Fitting a minibinder to a Xanthomonadales protease domain

A glutamate sits on one strand of the target, holding its negative charge close to a loop rich in prolines and other nonpolar residues. The target is a putative ATP-dependent zinc protease domain-containing protein from Xanthomonadales, and the binder is a 63-residue minibinder. However plausible they look, all structures and binding effects here are computed, not measured.

Target sequence: METTVVLGWREWVALPGLGIEAVRAKVDSGARTSALHVDAQWRFHEQGAPWVGFRVTPGTRCQAAVEAAAPIRDERVVTDSGGHRTLRTFLRTTLVLGGVEREIEINLAQRQGMLFPMLLGRTAMARAFTVDPSRSFLHGRARPHVALPPSMPGMPLP

Starting binder: MSAYGRYLRNLLRNFKYIVRVFRATGDEEAAREALERIYRWFPVPPRLRRKIEAYFARVRRAQ

Predicted complex (target, then binder):
Amino acid sequence: METTVVLGWREWVALPGLGIEAVRAKVDSGARTSALHVDAQWRFHEQGAPWVGFRVTPGTRCQAAVEAAAPIRDERVVTDSGGHRTLRTFLRTTLVLGGVEREIEINLAQRQGMLFPMLLGRTAMARAFTVDPSRSFLHGRARPHVALPPSMPGMPLP
Amino acid sequence: MSAYGRYLRNLLRNFKYIVRVFRATGDEEAAREALERIYRWFPVPPRLRRKIEAYFARVRRAQ
């Protein structure tokens, strides 16, 4: 019944609601929720609601940083692989990868120089993706610059 | 520019493109589907959503 898309252990991912056309990501099945490593983050309020602004370098250190913003959905303690517990900001956004579009939850981690700024956790992958650990970048760079449905490119559909 | 300003610019860029495609094709169903994707991609506050829908209604009538 459920068809899944195969990922390599690393992929380029789009987060269009954050203005991120492509970010280097690796699969992290040891993590429940996905993480985005940011260069800087700050809180602000808009129309009475809390928001987080942040800056992320989506690929190598030579690529331009992207500044983004989203409403804060939650703050929770996260234990990293080294056993360190930190309070992290959580947001929800749309993941686009391998033709799949889904809402995911991500937490923001402040670390510089990460080879993979994004880690894909189990909740982002469940029921949509499987992983071939011998492969890389199977889906190229995601290219949705604009929120068009597949039915719009060139032809109206029913 | 503020972080919120960047969010608005990205959202409105998507909306402007949807309007361009709709004007070129006349395909109202496809345009509606695209607007619903914007509402899924971006956390659009109710006041801003009302403005978007009002503007799109005017574009529809001009077709």
């Amino acid at each position: 019944m459920e068809t899944t898309v195969v990922l390599g252990w690393r992929e380029w991912v789009a987060l269009p609601g954050l203005g991120i056309e492509a970010v280097r990501a690796k699969v992290d099945s040891g993590a429940r929720t996905s993480a985005l490593h940011v260069d800087a983050q700050w809180r602000f309020h808009e129309q009475g609601a809390p928001w987080v602004g942040f800056r992320v370098t989506p690929g190598t250190r030579c690529q331009a940083a992207v500044e983004a913003a989203a409403p804060i959905r939650d703050e929770r303690v996260v234990t990293d692989s080294g056993g360190h517990r930190t309070l992290r900001t959580f947001l929800r956004t749309t993941l686009v990868l391998g033709g799949v579009e889904r809402e995911i939850e991500i937490n923001l981690a402040q670390r510089q120089g990460m080879l993979f700024p994004m880690l894909l956790g189990r909740t982002a992958m469940a029921r949509a993706f499987t992983v071939d650990p011998s492969r890389s970048f199977l889906h190229g760079r995601a290219r949705p610059h604009v929120a068009l449905p597949p039915s719009m490119p060139g032809m109206p559909l029913p | 520019m503020s972080a919120y300003g960047r969010y608005l610019r990205n959202l409105l860029r998507n909306f402007k493109y949807i309007v361009r495609v709709f004007r070129a094709t006349g395909d109202e169903e496809a345009a509606r589907e695209a607007l619903e994707r914007i509402y899924r991609w971006f956390p659009v506050p109710p006041r801003l959503r009302r403005k978007i829908e009002a503007y799109f209604a005017r574009v529809r009538r001009a077709q």

That glutamate is the target's Glu101. In the starting model, the binder's second helix faces it and the nearby loop around Val146, while the first helix reaches an aromatic patch formed by the target's Trp42, Phe44 and Trp51. Every edit is in the binder, and each mutant is built on, and compared with, the best design so far.

The predicted effect of Tyr4Ile with Ala34Ile is to weaken binding greatly. The binder's Tyr4, in the first helix, lies against the target's Phe44, Glu46 and Trp51, and its Ala34, in the second, meets the target's Leu148. The mutant cannot be placed reliably, so its contacts are unknown, but isoleucine may cover too little at one site or crowd the other.

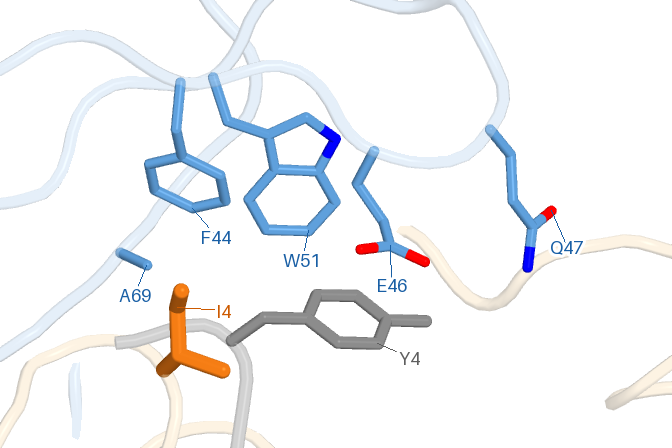
Tyr4Ile laid onto the earlier pose, with the old side chain gray, the new one orange, and target residues including Phe44, Glu46 and Trp51 blue. Here and below, any dashes link polar atoms that lie close in one sampled model; a bond that most other predictions lack is treated as absent in the text.

Glu33Met with Arg37Leu appears to impair modelled binding. In the binder's second helix, Glu33 hydrogen-bonds to the target's Ser151, while Arg37 forms a salt bridge with the target's Glu101 and a hydrogen bond to its Leu148 backbone. The new arrangement is uncertain, but neither nonpolar replacement could supply the same bonds.

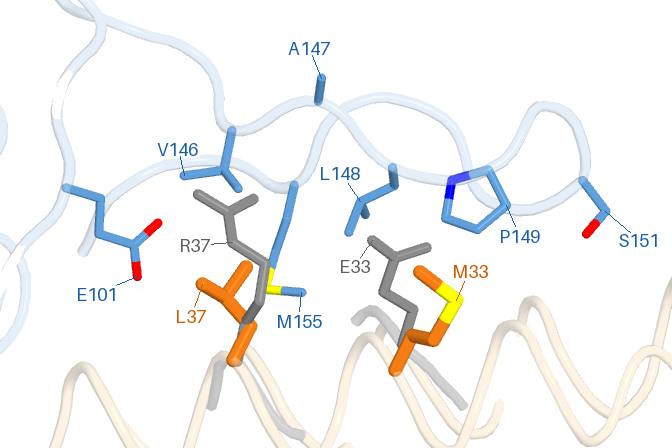
Arg37Leu and Glu33Met beside the target's Glu101, Leu148, Pro149 and Ser151.

With Tyr4Leu and Arg37Ile in place, the binder is predicted to fall far short of the best design so far. No dependable pose emerges. The ring facing the target's aromatic patch and the charge facing its Glu101 disappear together, and either loss could be responsible.

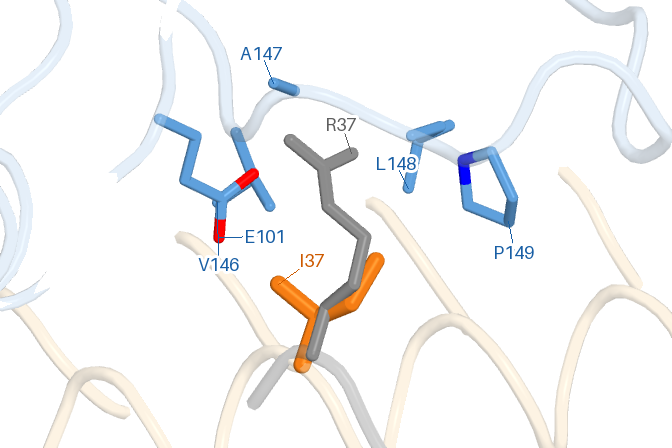
Arg37Ile with the target's Glu101 and Val146 through Pro149.

Following Ala3Trp and Trp41Arg, the computed complex is much less stable, and its geometry is unclear. The binder's Ala3, in the first helix, rests against the target's Trp42, where a bulky ring may not fit. The binder's Trp41, in the second helix, touches the target's Pro16, Thr94, Val146 and Ala147 and hydrogen-bonds to Glu101. Arginine could pair with that glutamate, but lacks tryptophan's broad nonpolar face.

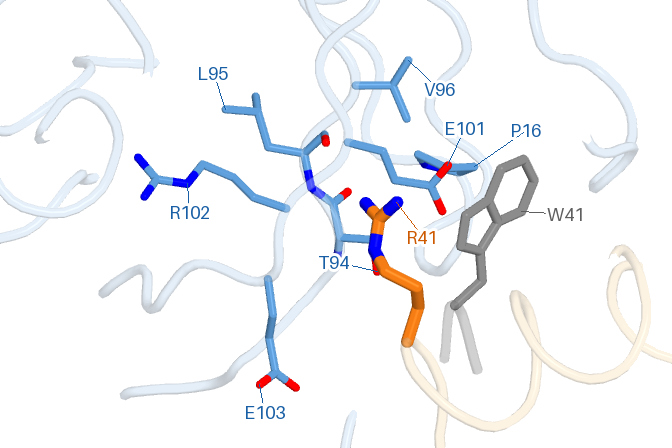
Trp41Arg laid onto the earlier pose, near the target's Pro16, Thr94 and Glu101.

Next comes Gly5Glu with Trp41Tyr, and the prediction is sharply reduced binding. The binder's Gly5, in the first helix, has no steady target contact, so suspicion falls on position 41, where tyrosine offers a smaller ring and a differently placed hydrogen-bond donor. With paired edits and no trustworthy structure, that remains an inference.

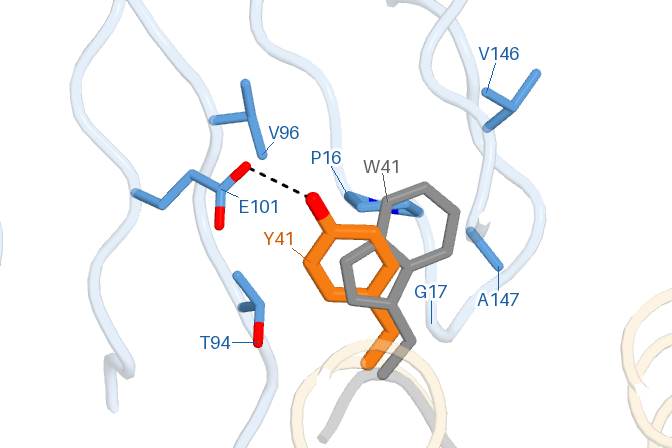
Trp41Tyr among the target's Pro16, Thr94, Glu101 and Val146.

What Tyr4Gln and Arg37Lys do to predicted binding is weaken it severely. Glutamine gives up the ring that meets the target's Phe44 and Trp51. Lysine keeps a positive charge, but may struggle to reach both the target's Glu101 and its loop backbone as arginine's forked tip does. The model is too uncertain to confirm either idea.

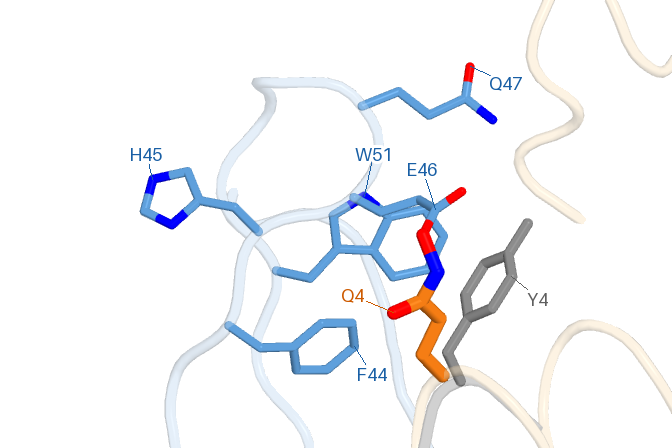
Tyr4Gln facing the target's Phe44, Glu46 and Trp51.

Tyr7Ile with Arg37Trp appears to impair computed binding badly, leaving no settled pose. The binder's Tyr7, one helical turn beyond Tyr4, leans on the target's Trp51, and isoleucine may be a poor substitute for that flat surface. Tryptophan at 37 adds bulk while removing the charge that pairs with the target's Glu101.

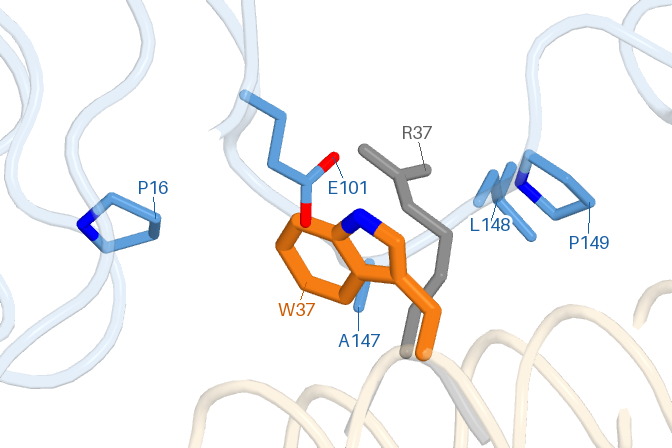
Arg37Trp laid onto the earlier pose, by the target's Glu101, Ala147 and Leu148.

Carrying Ala3Lys and Asp27Pro, the binder is expected to trail the best design so far by a wide margin. Lysine puts a long, charged chain where a methyl group meets the target's Trp42. The binder's Asp27 has no lasting target contact, but proline could distort its loop between the helices. Without a reliable pose, the cause stays open.

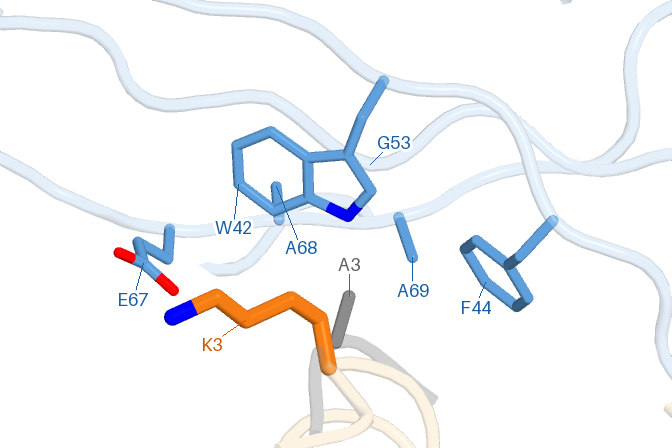
Ala3Lys laid onto the earlier pose, near the target's Trp42, Phe44 and Glu67.

After Tyr4Val and Ala30Leu, the modelled complex is far less stable, with no clear placement for the binder. Valine probably cannot span the target's Phe44, Glu46 and Trp51 as tyrosine does, and leucine enlarges a second-helix residue that touches the target's Met152. Every replacement of the binder's Tyr4 has fared poorly, though always alongside another edit.

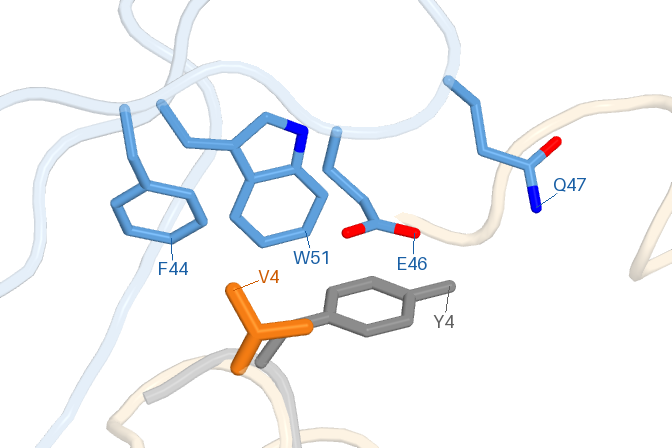
Tyr4Val beside the target's Phe44, Glu46 and Trp51.

For Asn10Tyr with Phe42Trp, the prediction is greatly reduced binding. The binder's Asn10, in the first helix, only grazes the target's Gly19, and the binder's Phe42, in the loop after the second helix, sits against the target's Gly17. Glycines let a partner come close to the backbone, so larger side chains may not fit, though the new contacts are unresolved.

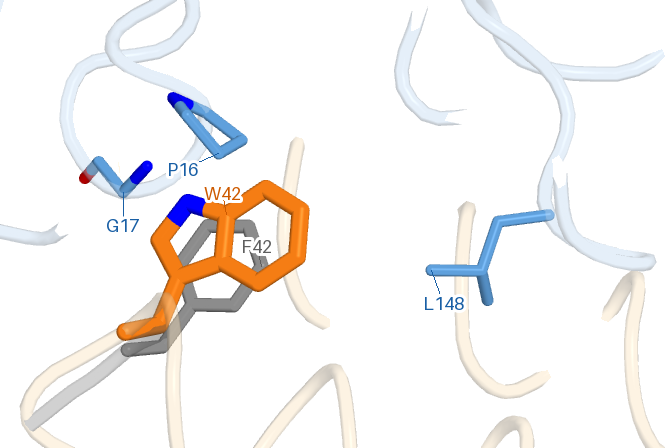
Phe42Trp with the target's Pro16, Gly17 and Leu148.

The predicted effect of Arg13His with Arg40Ser is to weaken binding. The binder's Arg13, in the first helix, brushes the target's His145, and the binder's Arg40, in the second, makes a backbone hydrogen bond with the target's Thr94. Serine could in principle keep that bond, and the mutant's pose is uncertain, so the contacts do not readily explain the loss.

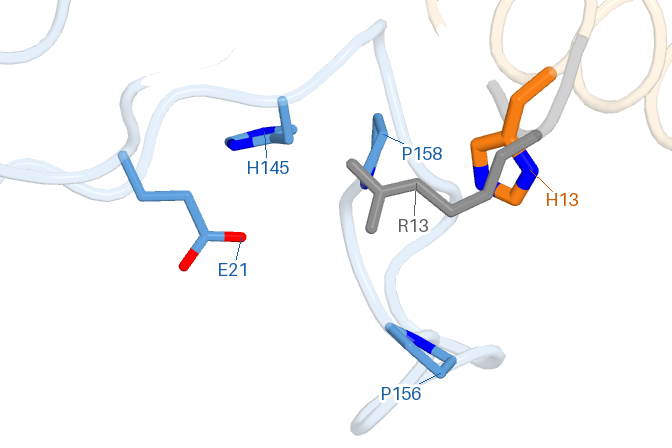
Arg13His near the target's Glu21, His145, Pro156 and Pro158.

Tyr17Ala with Trp41Tyr appears to impair modelled binding severely. The binder's Tyr17, in the first helix, covers the target's Val146 and Leu148, and the binder's Trp41 also reaches Val146. Shrinking both may leave that target loop poorly held, although no firm structure shows this.

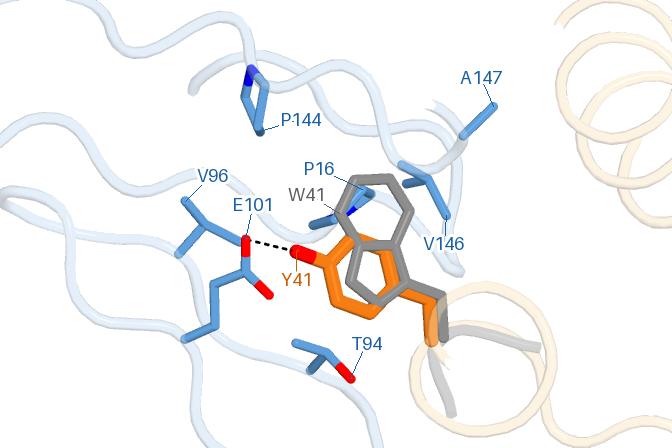
Trp41Tyr with the target's Pro16, Glu101, Pro144 and Val146.

With Arg37Trp and Trp41Phe in place, the binder is predicted to lag far behind the best design so far. Both original side chains bond to the target's Glu101. Wherever the mutant sits, which is unclear, tryptophan cannot make the salt bridge and phenylalanine's ring has no hydrogen-bond donor.

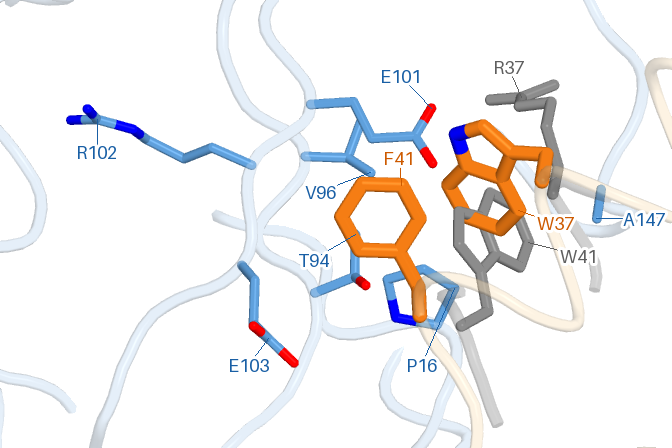
Trp41Phe and Arg37Trp laid onto the earlier pose, around the target's Pro16, Thr94 and Glu101.

Following Arg6Lys and Arg37Tyr, the computed complex is much less stable and poorly defined. The binder's Arg6, in the first helix, forms a salt bridge with the target's Glu67, which lysine might preserve. Tyrosine cannot preserve the bridge to the target's Glu101, making it the likelier cause.

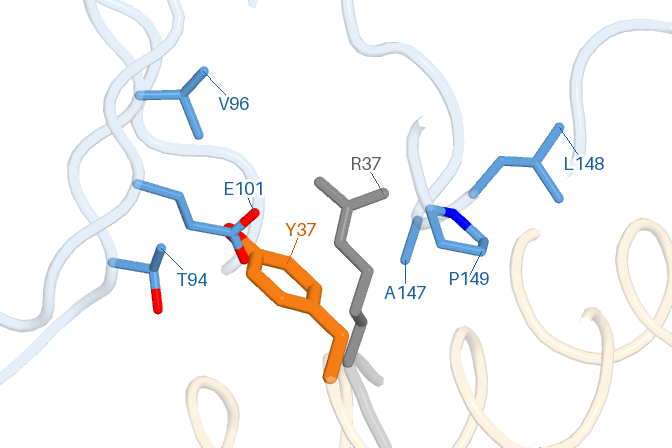
Arg37Tyr laid onto the earlier pose, near the target's Glu101, Ala147 and Leu148.

For Ile18Val with Phe42Asp, the prediction is a steep drop in binding. The binder's Ile18, in the first helix, only skims the target's Ala147 and Leu148, and valine is a modest trim. Aspartate replaces the ring against the target's Gly17 with a charge that is costly to bury, a plausible problem that the uncertain pose cannot confirm.

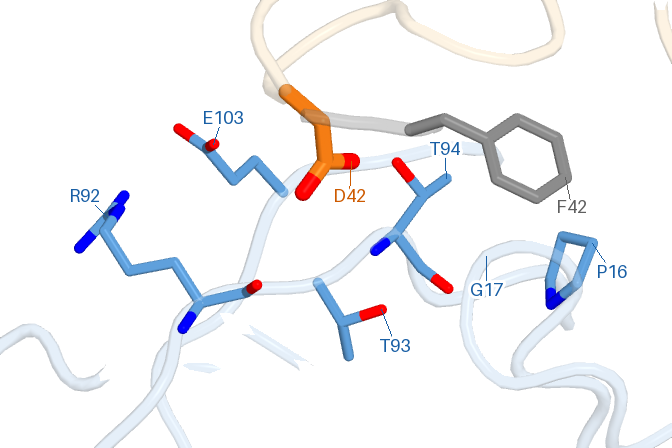
Phe42Asp laid onto the earlier pose, by the target's Pro16, Gly17 and Thr94.

What Asp27Phe and Trp41Phe do to predicted binding is weaken it greatly, with no convincing pose. The first edit changes a binder loop residue that does not consistently touch the target. The second shrinks the ring against the target's Pro16 and removes the donor to its Glu101, which probably matters more. The starting binder remains the best design so far.

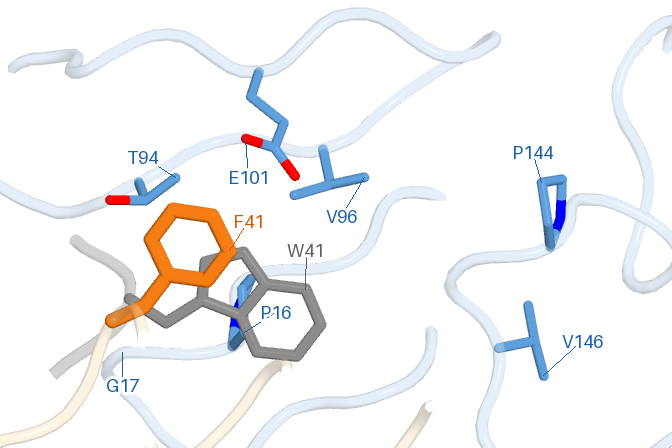
Trp41Phe among the target's Pro16, Thr94, Glu101 and Val146.

Ala34Gly with Ile38Leu appears to improve modelled binding greatly. In the binder's second helix, Ala34 rests on the target's Leu148, whereas glycine just grazes its Val146. The binder's Ile38 scarcely reaches the target's Ala147, whereas leucine presses against its Val146. Elsewhere, the binder's Arg37 loses contact with the target's Pro149, and the binder's Tyr17 and Trp41 now meet the target's His145. Removing a methyl group and moving a branch point may let the target loop settle more snugly, but neither edit can take the credit alone. Both are carried forward.

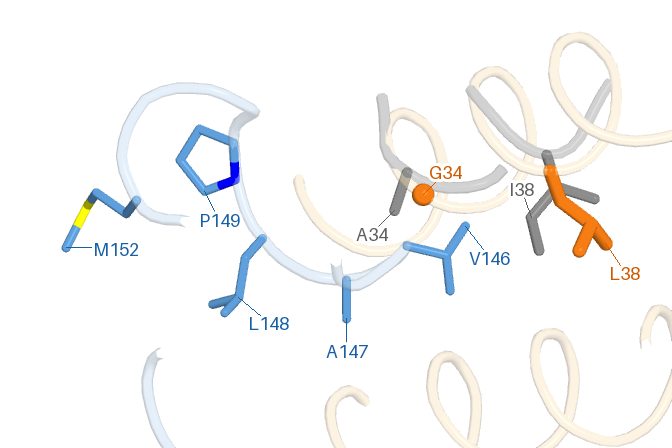
Ala34Gly and Ile38Leu beside the target's Val146, Ala147 and Leu148.

With Tyr17Leu and Trp41Tyr added, the binder is predicted to perform far below the best design so far. Binder position 17 trades the target's His145 for its Leu157. Tyrosine at 41 still hydrogen-bonds to the target's Glu101 and touches its Pro16, Thr94 and Val146, but loses its Pro144 and His145. This suggests that the hydrogen bond is not enough without coverage of the loop. Neither edit is kept.

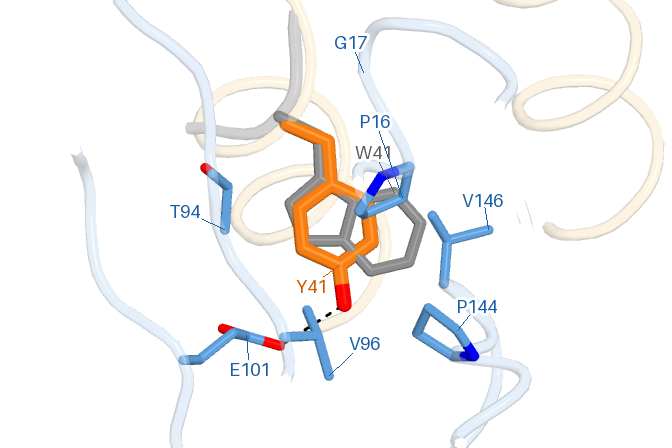
Trp41Tyr near the target's Pro16, Thr94, Glu101, Pro144 and Val146.

Following Tyr17Arg and Glu36Arg, the computed complex is more stable. Arginine at 17 lies against the target's His145 as tyrosine does, and binder position 36, in the second helix, makes no lasting contact with the target before or after. These contacts do not explain the gain, though added positive charge might suit a site bearing several glutamates. Both edits are kept.

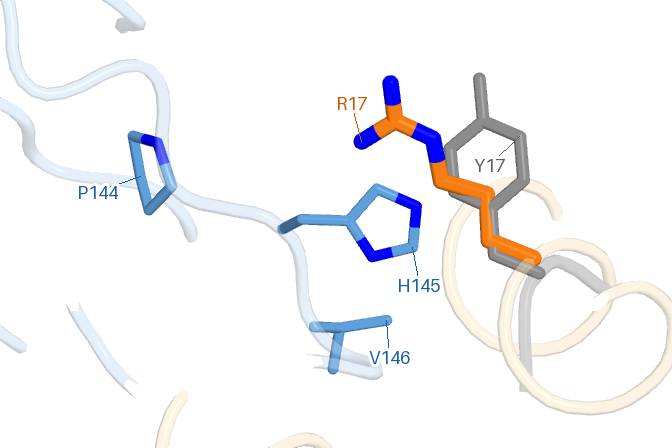
Tyr17Arg with the target's Pro144, His145 and Val146.

The best design overall carries Tyr17Arg, Ala34Gly, Glu36Arg and Ile38Leu. Its interface is modelled with confidence, and it is predicted to bind far better than the start.

Final binder: MSAYGRYLRNLLRNFKRIVRVFRATGDEEAAREGLRRLYRWFPVPPRLRRKIEAYFARVRRAQ

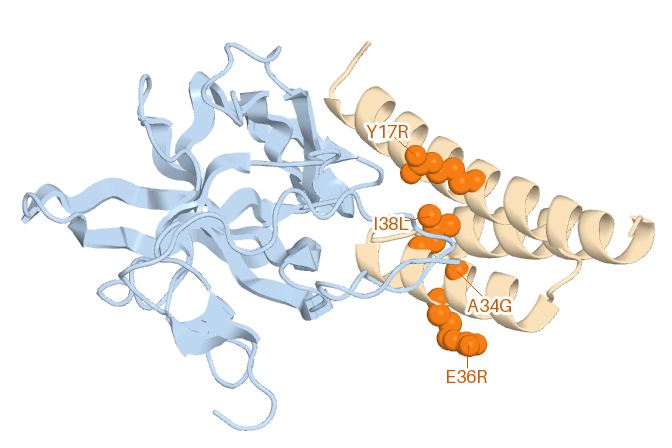
The whole final complex, with the target pale blue, the binder pale orange and side chains that differ from the start as orange spheres.

Because the edits come in pairs, what this target wants has to be inferred from patterns. The predictions most consistently favor arginine at binder position 37 and tryptophan at 41, each engaging both the target's Glu101 and the loop around its Val146. They also favor glycine at 34 together with leucine at 38 beside that loop, and arginines at 17 and 36 as a pair.

Elsewhere, the favored binder keeps a small Ala3 and aromatic Tyr4 and Tyr7 against the target's aromatic patch, a positive Arg6 opposite the target's Glu67, and Phe42 over the target's Gly17. The predictions argue against bulk at binder position 3, losing the rings at 4 or 7, and putting an acid or a larger ring at 42. Even conservative-looking swaps deserve caution: lysine at 37, and tyrosine or phenylalanine at 41, appear only in mutants predicted to bind far more weakly.